Interviewer: The binder covers a helix, a long loop and neighbouring strands of an ASCH domain-containing protein from Alphaproteobacteria.

The target sequence is MYRKFDLTNEHLKFLVKFSDKMNFQVDANFKIRCIGWNQEVSKKILFYIVNNEKVGTYSLPWLHERYPWSKSNIGDYILHVDFKGKPFAIVQIIKLELLCFKDITQNHTNFDGPPVRDINIWKKLHQEYWSRELKAINKKTTPEMPVVIEEFKCIFFIEDDLSDENSKKE

The starting antibody Fv is VH: QVQLVQSGAEVKKTGSSVKVSCKASGYTSTNYAVHWVRQAPGQALEWMGHFVTITDFTKYNDKFKGRVTLTVDRSMSTAYMELSSLRSEDTAMYYCKTGKVRFDYWGQGTMVTVSS VL: DIVMTQSPDSLAVSLGERATINCKSSQSLSQYSNNNLVLTWYQQKPGQPPKLLIYWTSTRASGVPDRFSGSGSGTDFTLTISSLQAEDVAVYYCQNNGNYPFTFGQGTKVEIK

This is the structural model for those sequences.
């Protein structure tokens, strides 16, 4: 999430393809994001997003000033890119919830992809992840740290690049 | 040929409600975002809100303070804008619109006249 | 709410001359991407609905003549008609598409001098 991506002609072509197929354009200023720490993890996350198996993303208000693209408003569109920055999917943020890390429940982590939905796995993974990212602002994870839960719906994706693993099964 | 066809002109009393329809034709999957814009006679355009059909997301301009309700009937390819507690200041041409990044589709407009 | 302010309110230009319309937002329309994707220009003739002219700050909509161009960034945006034609007599509106609510400018009436 915290990698910066500049807008490219390839992104613009993808947005035109979206608009032509879906009979509208992205009206709000959108954000470009990649989720996952390497190419293989990012590819699996994108697969979960386009199959509606991951319908939530989580961010820290403490990091929003340093990484403005990690902050969302309700109604925002997110252009999800692969690990190389190539356009893959568009989602719309439909709901936001703010709570303390300690108050996150299994119902909240159920929005994430299947491998990390278990609340103990989810909290351990995110504590490790955010501990590394918070070093940039000289902070550590705490039970009281605020977390924003972003619920979203996938509205468009590249069908030809969905998953090599799924095409091998067929 | 995409067309947006709106319901006919309406004359309303203050305190009543009006419901304007916007029927899409010329394509099978419509209304991924339907915007409503109004224009009082001789005045500027004013954005009222939109409905995103694939997500059911709705956003209103807070200026209208909950008086606007946007809905869509997907089976009829028809969007609706309902404005309640009408005031004389609500006298305007009401437009629906949808559009691609390279194209724009507007309804013909529905004149709503509010009198006491 | 972001206020969009156009200048001038009306503009009289001789046929074939350049017309320039300015639009200023009360705050930047951009987060981390440039302002190219957040501003729209419309043309409206009497008795007609508005017509899309420029999207993404500077890209002409389909069927819009080359004499129309858009530019700008930050809070300052410009619509230029390089050589005014009789059919360009209209009211022109800018619109914020970056942040809710998607506010319009007050309009600029362009007339032949």
């Amino acid at each position: 999430m915290y990698r910066k991506f500049d807008l490219t002609n390839e992104h613009l072509k993808f947005l035109v393809k979206f608009s032509d197929k879906m009979n509208f354009q992205v009206d709000a200023n959108f954000k470009i994001r990649c989720i996952g720490w390497n190419q293989e993890v990012s590819k699996k996350i994108l697969f979960y997003i386009v199959n509606n198996e991951k319908v939530g993303t989580y961010s820290l208000p403490w990091l929003h000033e340093r990484y403005p693209w990690s902050k969302s408003n309700i109604g925002d569109y997110i252009l999800h890119v692969d690990f190389k920055g190539k356009p893959f999917a568009i989602v719309q943020i439909i709901k936001l919830e703010l709570l303390c890390f300690k108050d996150i429940t299994q119902n909240h982590t159920n929005f994430d992809g299947p491998p990390v939905r278990d609340i103990n796995i989810w909290k351990k993974l995110h504590q490790e992840y955010w501990s590394r990212e918070l070093k940039a602002i000289n902070k550590k994870t705490t039970p009281e740290m605020p977390v924003v839960i972003e619920e979203f719906k996938c509205i468009f994706f590249i069908e030809d690049d969905l998953s090599d693993e799924n095409s091998k099964k067929e | 040929q995409v067309q947006l066809v709106q319901s006919g002109a309406e004359v309303k009393k203050t305190g009543s409600s009006v419901k304007v329809s916007c029927k899409a034709s010329g394509y099978t999957s419509t209304n991924y975002a339907v915007h409503w814009v109004r224009q009082a006679p001789g005045q500027a355009l004013e954005w009222m809100g939109h409905f995103v059909t694939i997500t059911d997301f709705t956003k209103y301009n807070d200026k209208f303070k909950g008086r606007v309700t946007l809905t869509v009937d997907r089976s009829m390819s028809t969007a609706y804008m309902e404005l309640s507690s009408l005031r004389s200041e609500d006298t305007a041409m009401y437009y629906c619109k949808t559009g691609k990044v390279r194209f724009d589709y507007w309804g013909q407009g529905t004149m709503v006249t509010v009198s006491s | 709410d972001i206020v969009m302010t156009q200048s001038p309110d009306s503009l009289a230009v001789s046929l074939g001359e350049r017309a320039t319309i300015n639009c200023k937002s009360s705050q930047s329309l951009s987060q981390y991407s440039n302002n190219n994707l957040v501003l729209t220009w419309y043309q409206q003739k009497p008795g007609q609905p508005p017509k899309l002219l420029i999207y993404w700050t500077s890209t002409r909509a389909s069927g819009v003549p080359d004499r129309f161009s858009g530019s700008g960034s930050g809070t300052d945006f410009t619509l230029t008609i390089s050589s005014l034609q009789a059919e360009d007599v209209a009211v022109y509106y800018c619109q914020n598409n970056g942040n809710y609510p998607f506010t319009f400018g007050q309009g600029t009436k362009v007339e032949i001098k």

What touches what?

Designer: Numbering is sequential along each chain. Antibody residues are marked heavy or light, and unmarked ones are the target's. The light chain covers hydrophobic L7, L12, L15, V16 and F30. Heavy CDR-H3 meets the helix at S19 and D20, and CDR-H2 reaches Q92 and K153. Both chains touch the loop from N23 to F30. All structures and binding outcomes here are computed predictions, and none has been measured.

Interviewer: What does heavy V101L + light N35V do?

Designer: It is predicted to strengthen binding and becomes the reference. Heavy L101 keeps valine's contacts with V16 and S19 and also reaches Q25. Light V35 packs against L7, where asparagine had no stable contact. Extra nonpolar contact plausibly helps, though neither edit is isolated.

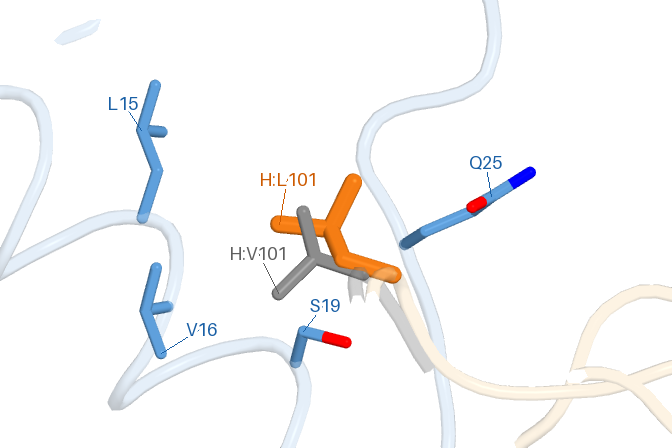
Heavy V101L beside target L15, V16, S19 and Q25, with the old side chain gray, the new one orange and target residues blue. Dashes in these pictures mark polar contacts in a single prediction; only those that persist from model to model count as bonds in the text.

Interviewer: And heavy L101Y + light L37D + light N97S + light G98T?

Designer: That candidate scores far below the reference. Heavy Y101 adds contact with L15, and the edits at light 97 and 98 change little. Light D37, however, loses leucine's packing on L7 and F30. A charge facing that hydrophobic patch is the likeliest cost.

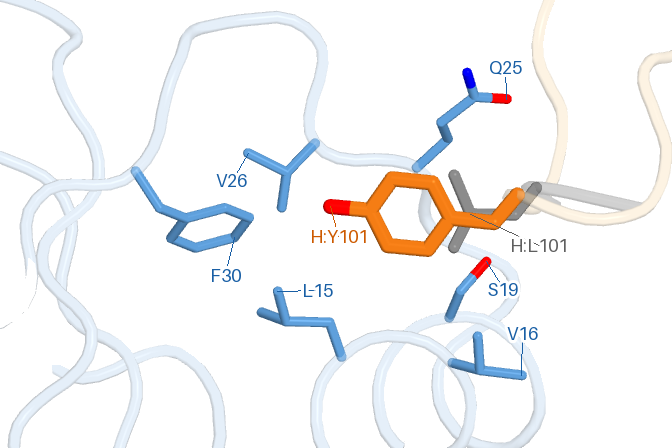
Heavy L101Y with target L15, V16, S19, Q25, V26 and F30.

Interviewer: What about heavy L101G alone?

Designer: It is predicted to weaken binding sharply. The packing on V16, S19 and Q25 goes, along with the backbone hydrogen bond to S19. Glycine could make that bond in principle, so the side chain probably helps hold the loop in place.

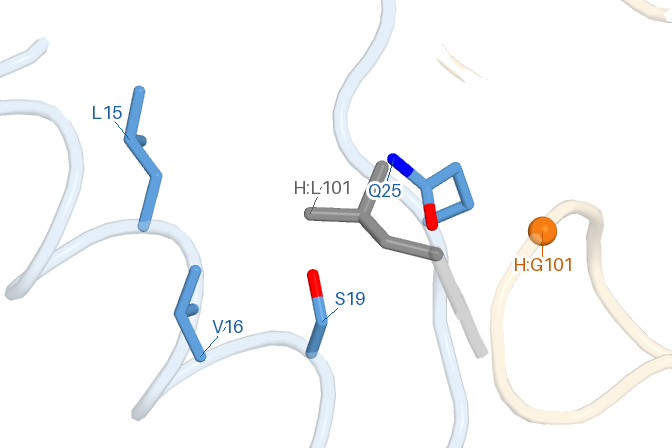
Heavy L101G near target L15, V16, S19 and Q25.

Interviewer: How does heavy T98I + heavy R102S + light N34D + light W56R fare?

Designer: It is predicted to be harmful. Light R56 loses tryptophan's packing on L12, L15 and V16, heavy S102 gives up the salt bridge to D20, and light D34 drops a hydrogen bond to the L7 backbone. Any of these could contribute. Heavy 98 only grazes N23 either way.

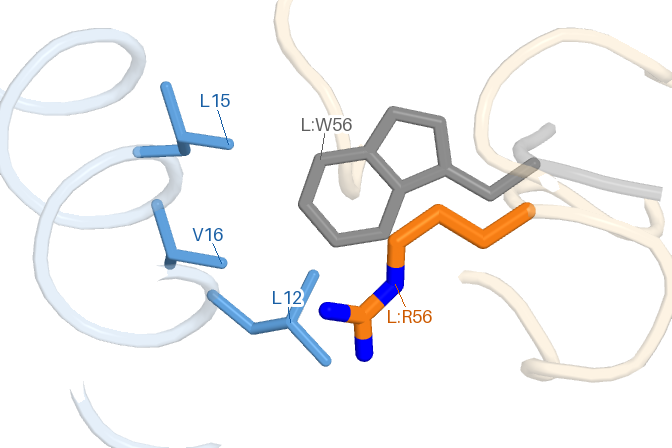
Light W56R facing target L12, L15 and V16.

Interviewer: Take heavy Y32W + heavy I54N + heavy G99L + light W56F.

Designer: This scores far below the reference. No reliable bound arrangement emerges, so the new contacts are unknown. The edits replace heavy I54, which lay against F24 and I155, shrink light W56, and add bulk at heavy 32 and 99 beside N23 and F24. The cause cannot be singled out.

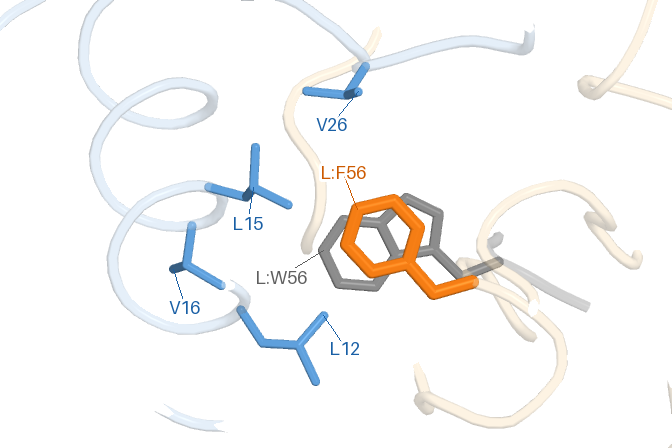
Light W56F with target L12, L15, V16 and V26.

Interviewer: What happens with heavy S29G + light Y32F + light W56M + light Y100V?

Designer: They are predicted to diminish binding. Light F32 keeps tyrosine's packing on L7, F30 and I32, and heavy 29 had little contact to lose. But light M56 only brushes the helix, and light V100 leaves A28 and G75. The smaller side chains may cover too little surface.

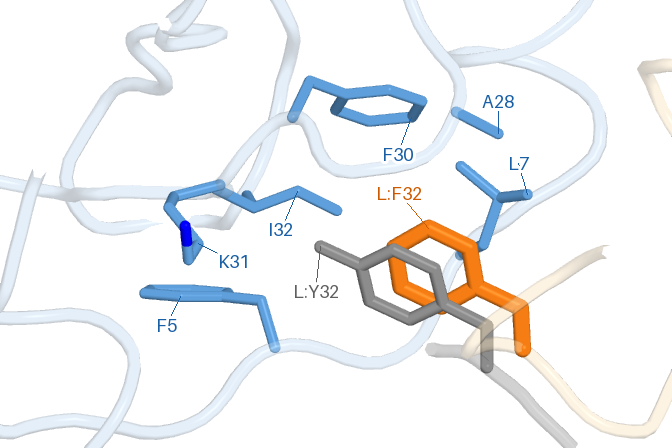
Light Y32F among target F5, L7, A28, F30, K31 and I32.

Interviewer: And heavy D104Y + light Y32H + light G98Y + light F102Y?

Designer: This set is predicted to boost binding and is carried forward as the reference. Heavy Y104 hydrogen-bonds to Q25, where aspartate made no lasting contact. Light Y98 keeps glycine's backbone bond to N29 and adds packing on A28 and N29. Light Y102 gains a hydrogen bond to D27, while heavy H35 and heavy H50 lose theirs. Light H32 retains only the I32 contact. Tyrosine's ring and hydroxyl seem to suit this partly polar loop, but no single edit can take the credit.

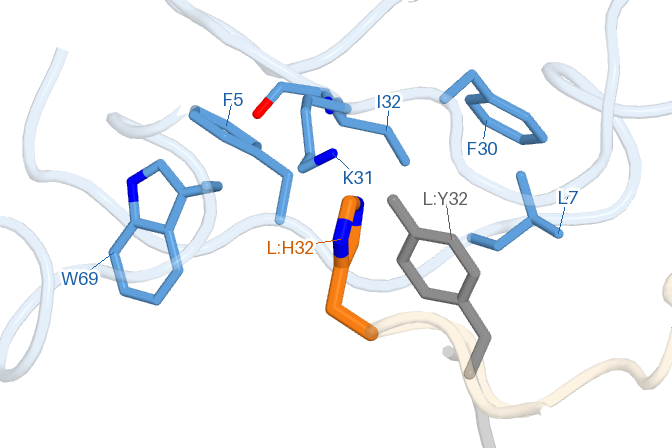
Light Y32H with target F5, L7, F30, K31, I32 and W69.

Interviewer: What of heavy Y32L + light S33T?

Designer: The pair is predicted to weaken binding greatly. Light T33 loses serine's contact with L7. Heavy Y32 only skimmed M22, N23 and F24, yet in this candidate heavy Y27 and heavy N31 both let go of N23. The ring may support its neighbours.

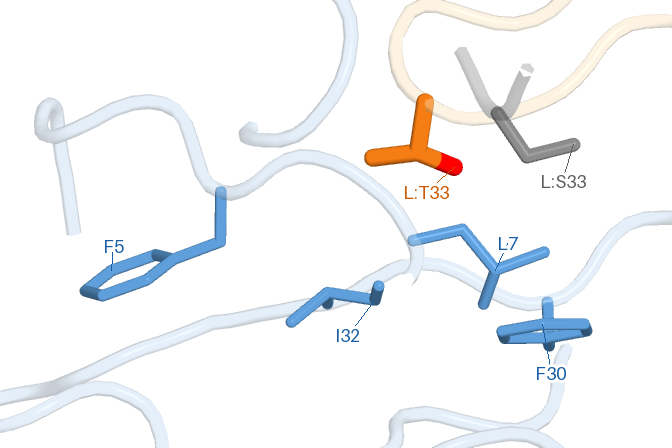
Light S33T near target F5, L7, F30 and I32.

Interviewer: How about light L37Y?

Designer: It is predicted to be very harmful. Leucine touches L7, L12 and F30, whereas tyrosine keeps only L7. The long, flat ring probably fits poorly where a compact, branched side chain sits well.

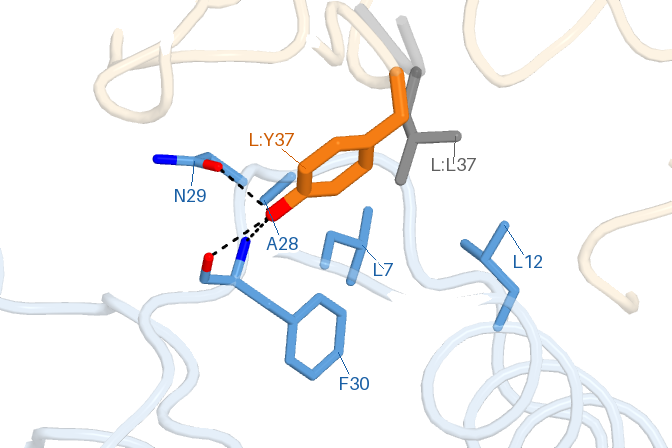
Light L37Y with target L7, L12, A28, N29 and F30.

Interviewer: And heavy Y104R?

Designer: It scores far below the reference. Arginine keeps the hydrogen bond to Q25 and even adds a salt bridge to D27, so its own contacts do not explain the drop. Elsewhere, heavy L101 leaves Q25 and light N97 loses its backbone bond to A28, which may reflect a disturbed loop.

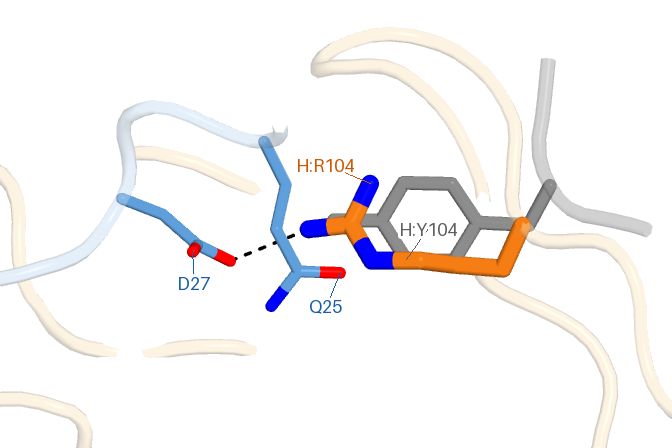
Heavy Y104R beside target Q25 and D27.

Interviewer: What comes of heavy Y27F + heavy S29V + light S33P + light N34Y?

Designer: Binding is predicted to diminish steeply. The antibody shifts on the target, heavy F27 loses the N23 contact and light P33 loses L7. Heavy V29 makes no stable contact, and light Y34 only grazes N9 and L12. Altering both CDR1 loops may unsettle the fit.

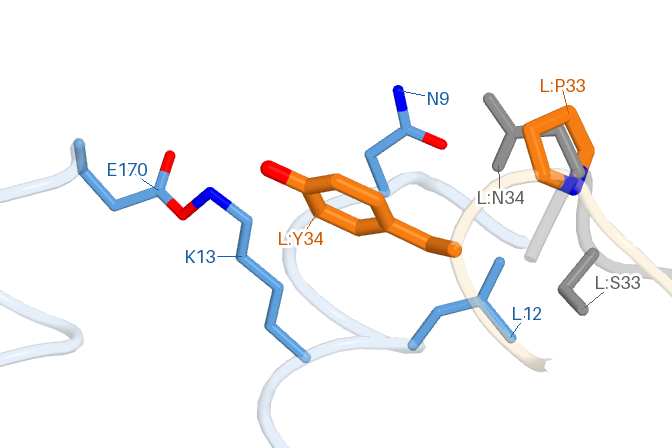
Light N34Y and light S33P, with the old binder laid onto the new pose, near target N9, L12, K13 and E170.

Interviewer: Consider heavy T55S + light S33D + light Y98V + light Y100D.

Designer: It scores about level with the reference, which stays. Heavy S55 keeps the hydrogen bond to Q92 but sheds packing. Light D33 sits near the like charge of D6, light V98 loses tyrosine's hold on A28 and N29, and light D100 replaces a residue making little contact. The contacts do not explain why this costs so little.

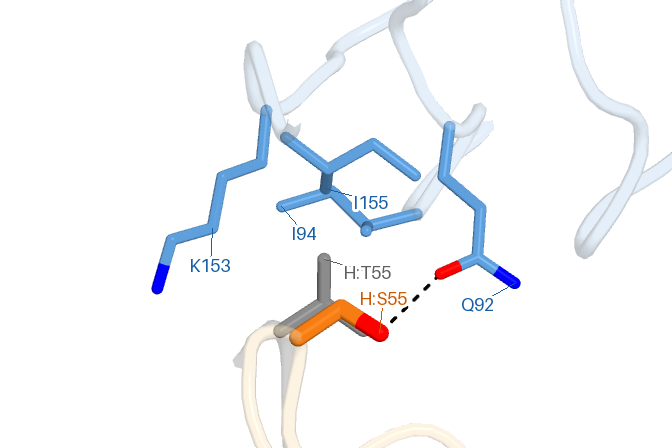
Heavy T55S with target Q92, I94, K153 and I155.

Interviewer: And heavy Y27W + heavy R102E + light V35I + light V38T?

Designer: That is predicted to weaken binding. Heavy 27 still touches N23, light 35 touches L7 and L12, and light 38 touches A28. Heavy 102 has no stable contact before or after, but heavy K100 loses D20. Glutamate near that acidic residue may be unfavorable.

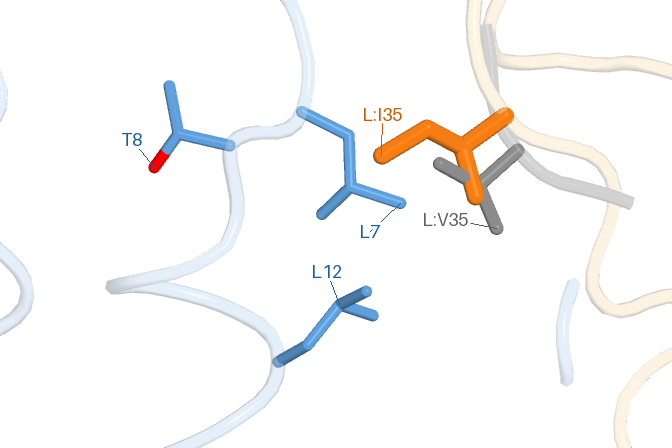
Light V35I against target L7, T8 and L12.

Interviewer: What does light Y100R do?

Designer: It is predicted to be helpful and becomes the reference. Tyrosine only brushed D27, I74 and G75. Arginine forms a salt bridge with D27, packs on G75, and hydrogen-bonds to Y77 and the G75 backbone. Its reach and charge appear to suit this site. Heavy R104 also paired with D27 yet scored far below its reference, so placement matters.

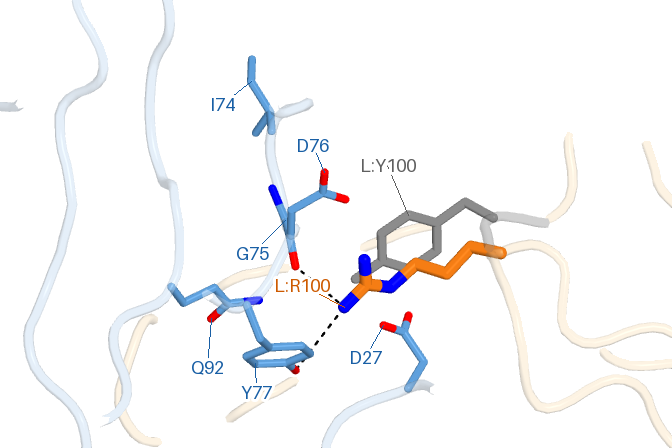
Light Y100R with target D27, I74, G75, D76, Y77 and Q92.

Interviewer: How does heavy I54G + heavy G99V + heavy K100Y + light Q31Y fare?

Designer: It scores far below the reference, and the complex cannot be placed with confidence. The edits replace heavy I54 on I155, heavy K100 on D20 and N23, and light Q31 on A28 and N29. Both candidates that alter heavy I54 and enlarge heavy G99 end this way, though neither isolates a cause.

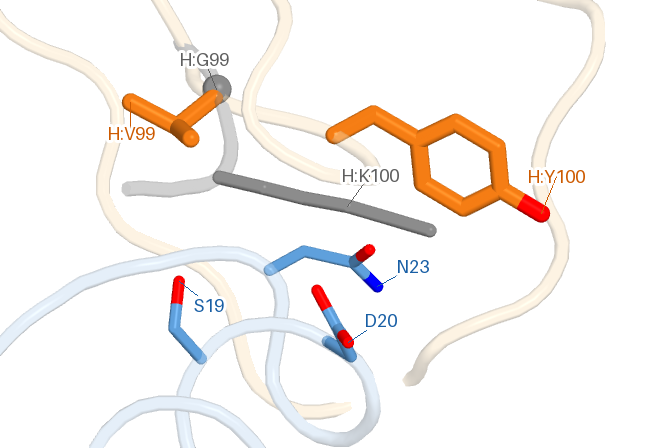
Heavy K100Y and heavy G99V, with the variant laid onto the earlier design's pose, near target S19, D20 and N23.

Interviewer: And heavy R102K + light L37Q?

Designer: The pair is predicted to diminish binding. Lysine keeps the charge but loses the salt bridge to D20 that arginine makes in this reference. Light Q37 holds L12 but loses L7 and F30, probably because its amide suits them poorly.

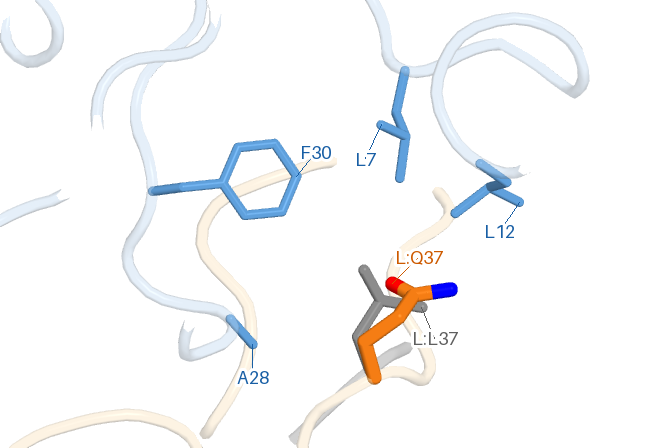
Light L37Q among target L7, L12, A28 and F30.

Interviewer: Which design comes out best?

Designer: The one carrying heavy V101L + heavy D104Y + light Y32H + light N35V + light G98Y + light Y100R + light F102Y. It scores far above the start, with a confidently predicted interface.

Its sequence is VH: QVQLVQSGAEVKKTGSSVKVSCKASGYTSTNYAVHWVRQAPGQALEWMGHFVTITDFTKYNDKFKGRVTLTVDRSMSTAYMELSSLRSEDTAMYYCKTGKLRFYYWGQGTMVTVSS VL: DIVMTQSPDSLAVSLGERATINCKSSQSLSQHSNVNLVLTWYQQKPGQPPKLLIYWTSTRASGVPDRFSGSGSGTDFTLTISSLQAEDVAVYYCQNNYNRPYTFGQGTKVEIK

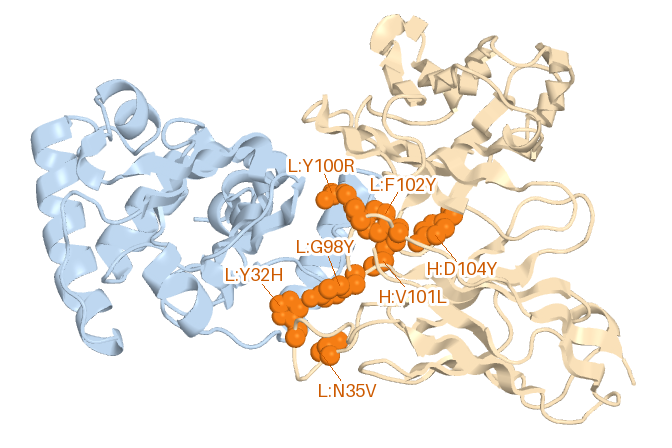
The whole final complex, with the target pale blue, the binder pale orange and side chains that differ from the start as orange spheres.

Interviewer: So what does this target want from a binder?

Designer: The predictions favor nonpolar cover over L7, L12, L15, V16 and F30, from light V35, light L37 and the broad ring of light W56. They also favor leucine at heavy 101, beside S19 and Q25. The polar loop suits tyrosine at heavy 104 and light 102, with arginine at light 100 linking D27 to G75 and Y77. Heavy K100 and heavy R102 supply positive charge near D20, while heavy I54 and heavy T55 meet the strands.

The clearest things to avoid, each scoring far below its reference as a single edit, are glycine at heavy 101, tyrosine at light 37 and arginine at heavy 104. Evidence from combined edits also argues against polar residues at light 37, replacing light W56 or heavy Y32, and adding bulk at heavy 99.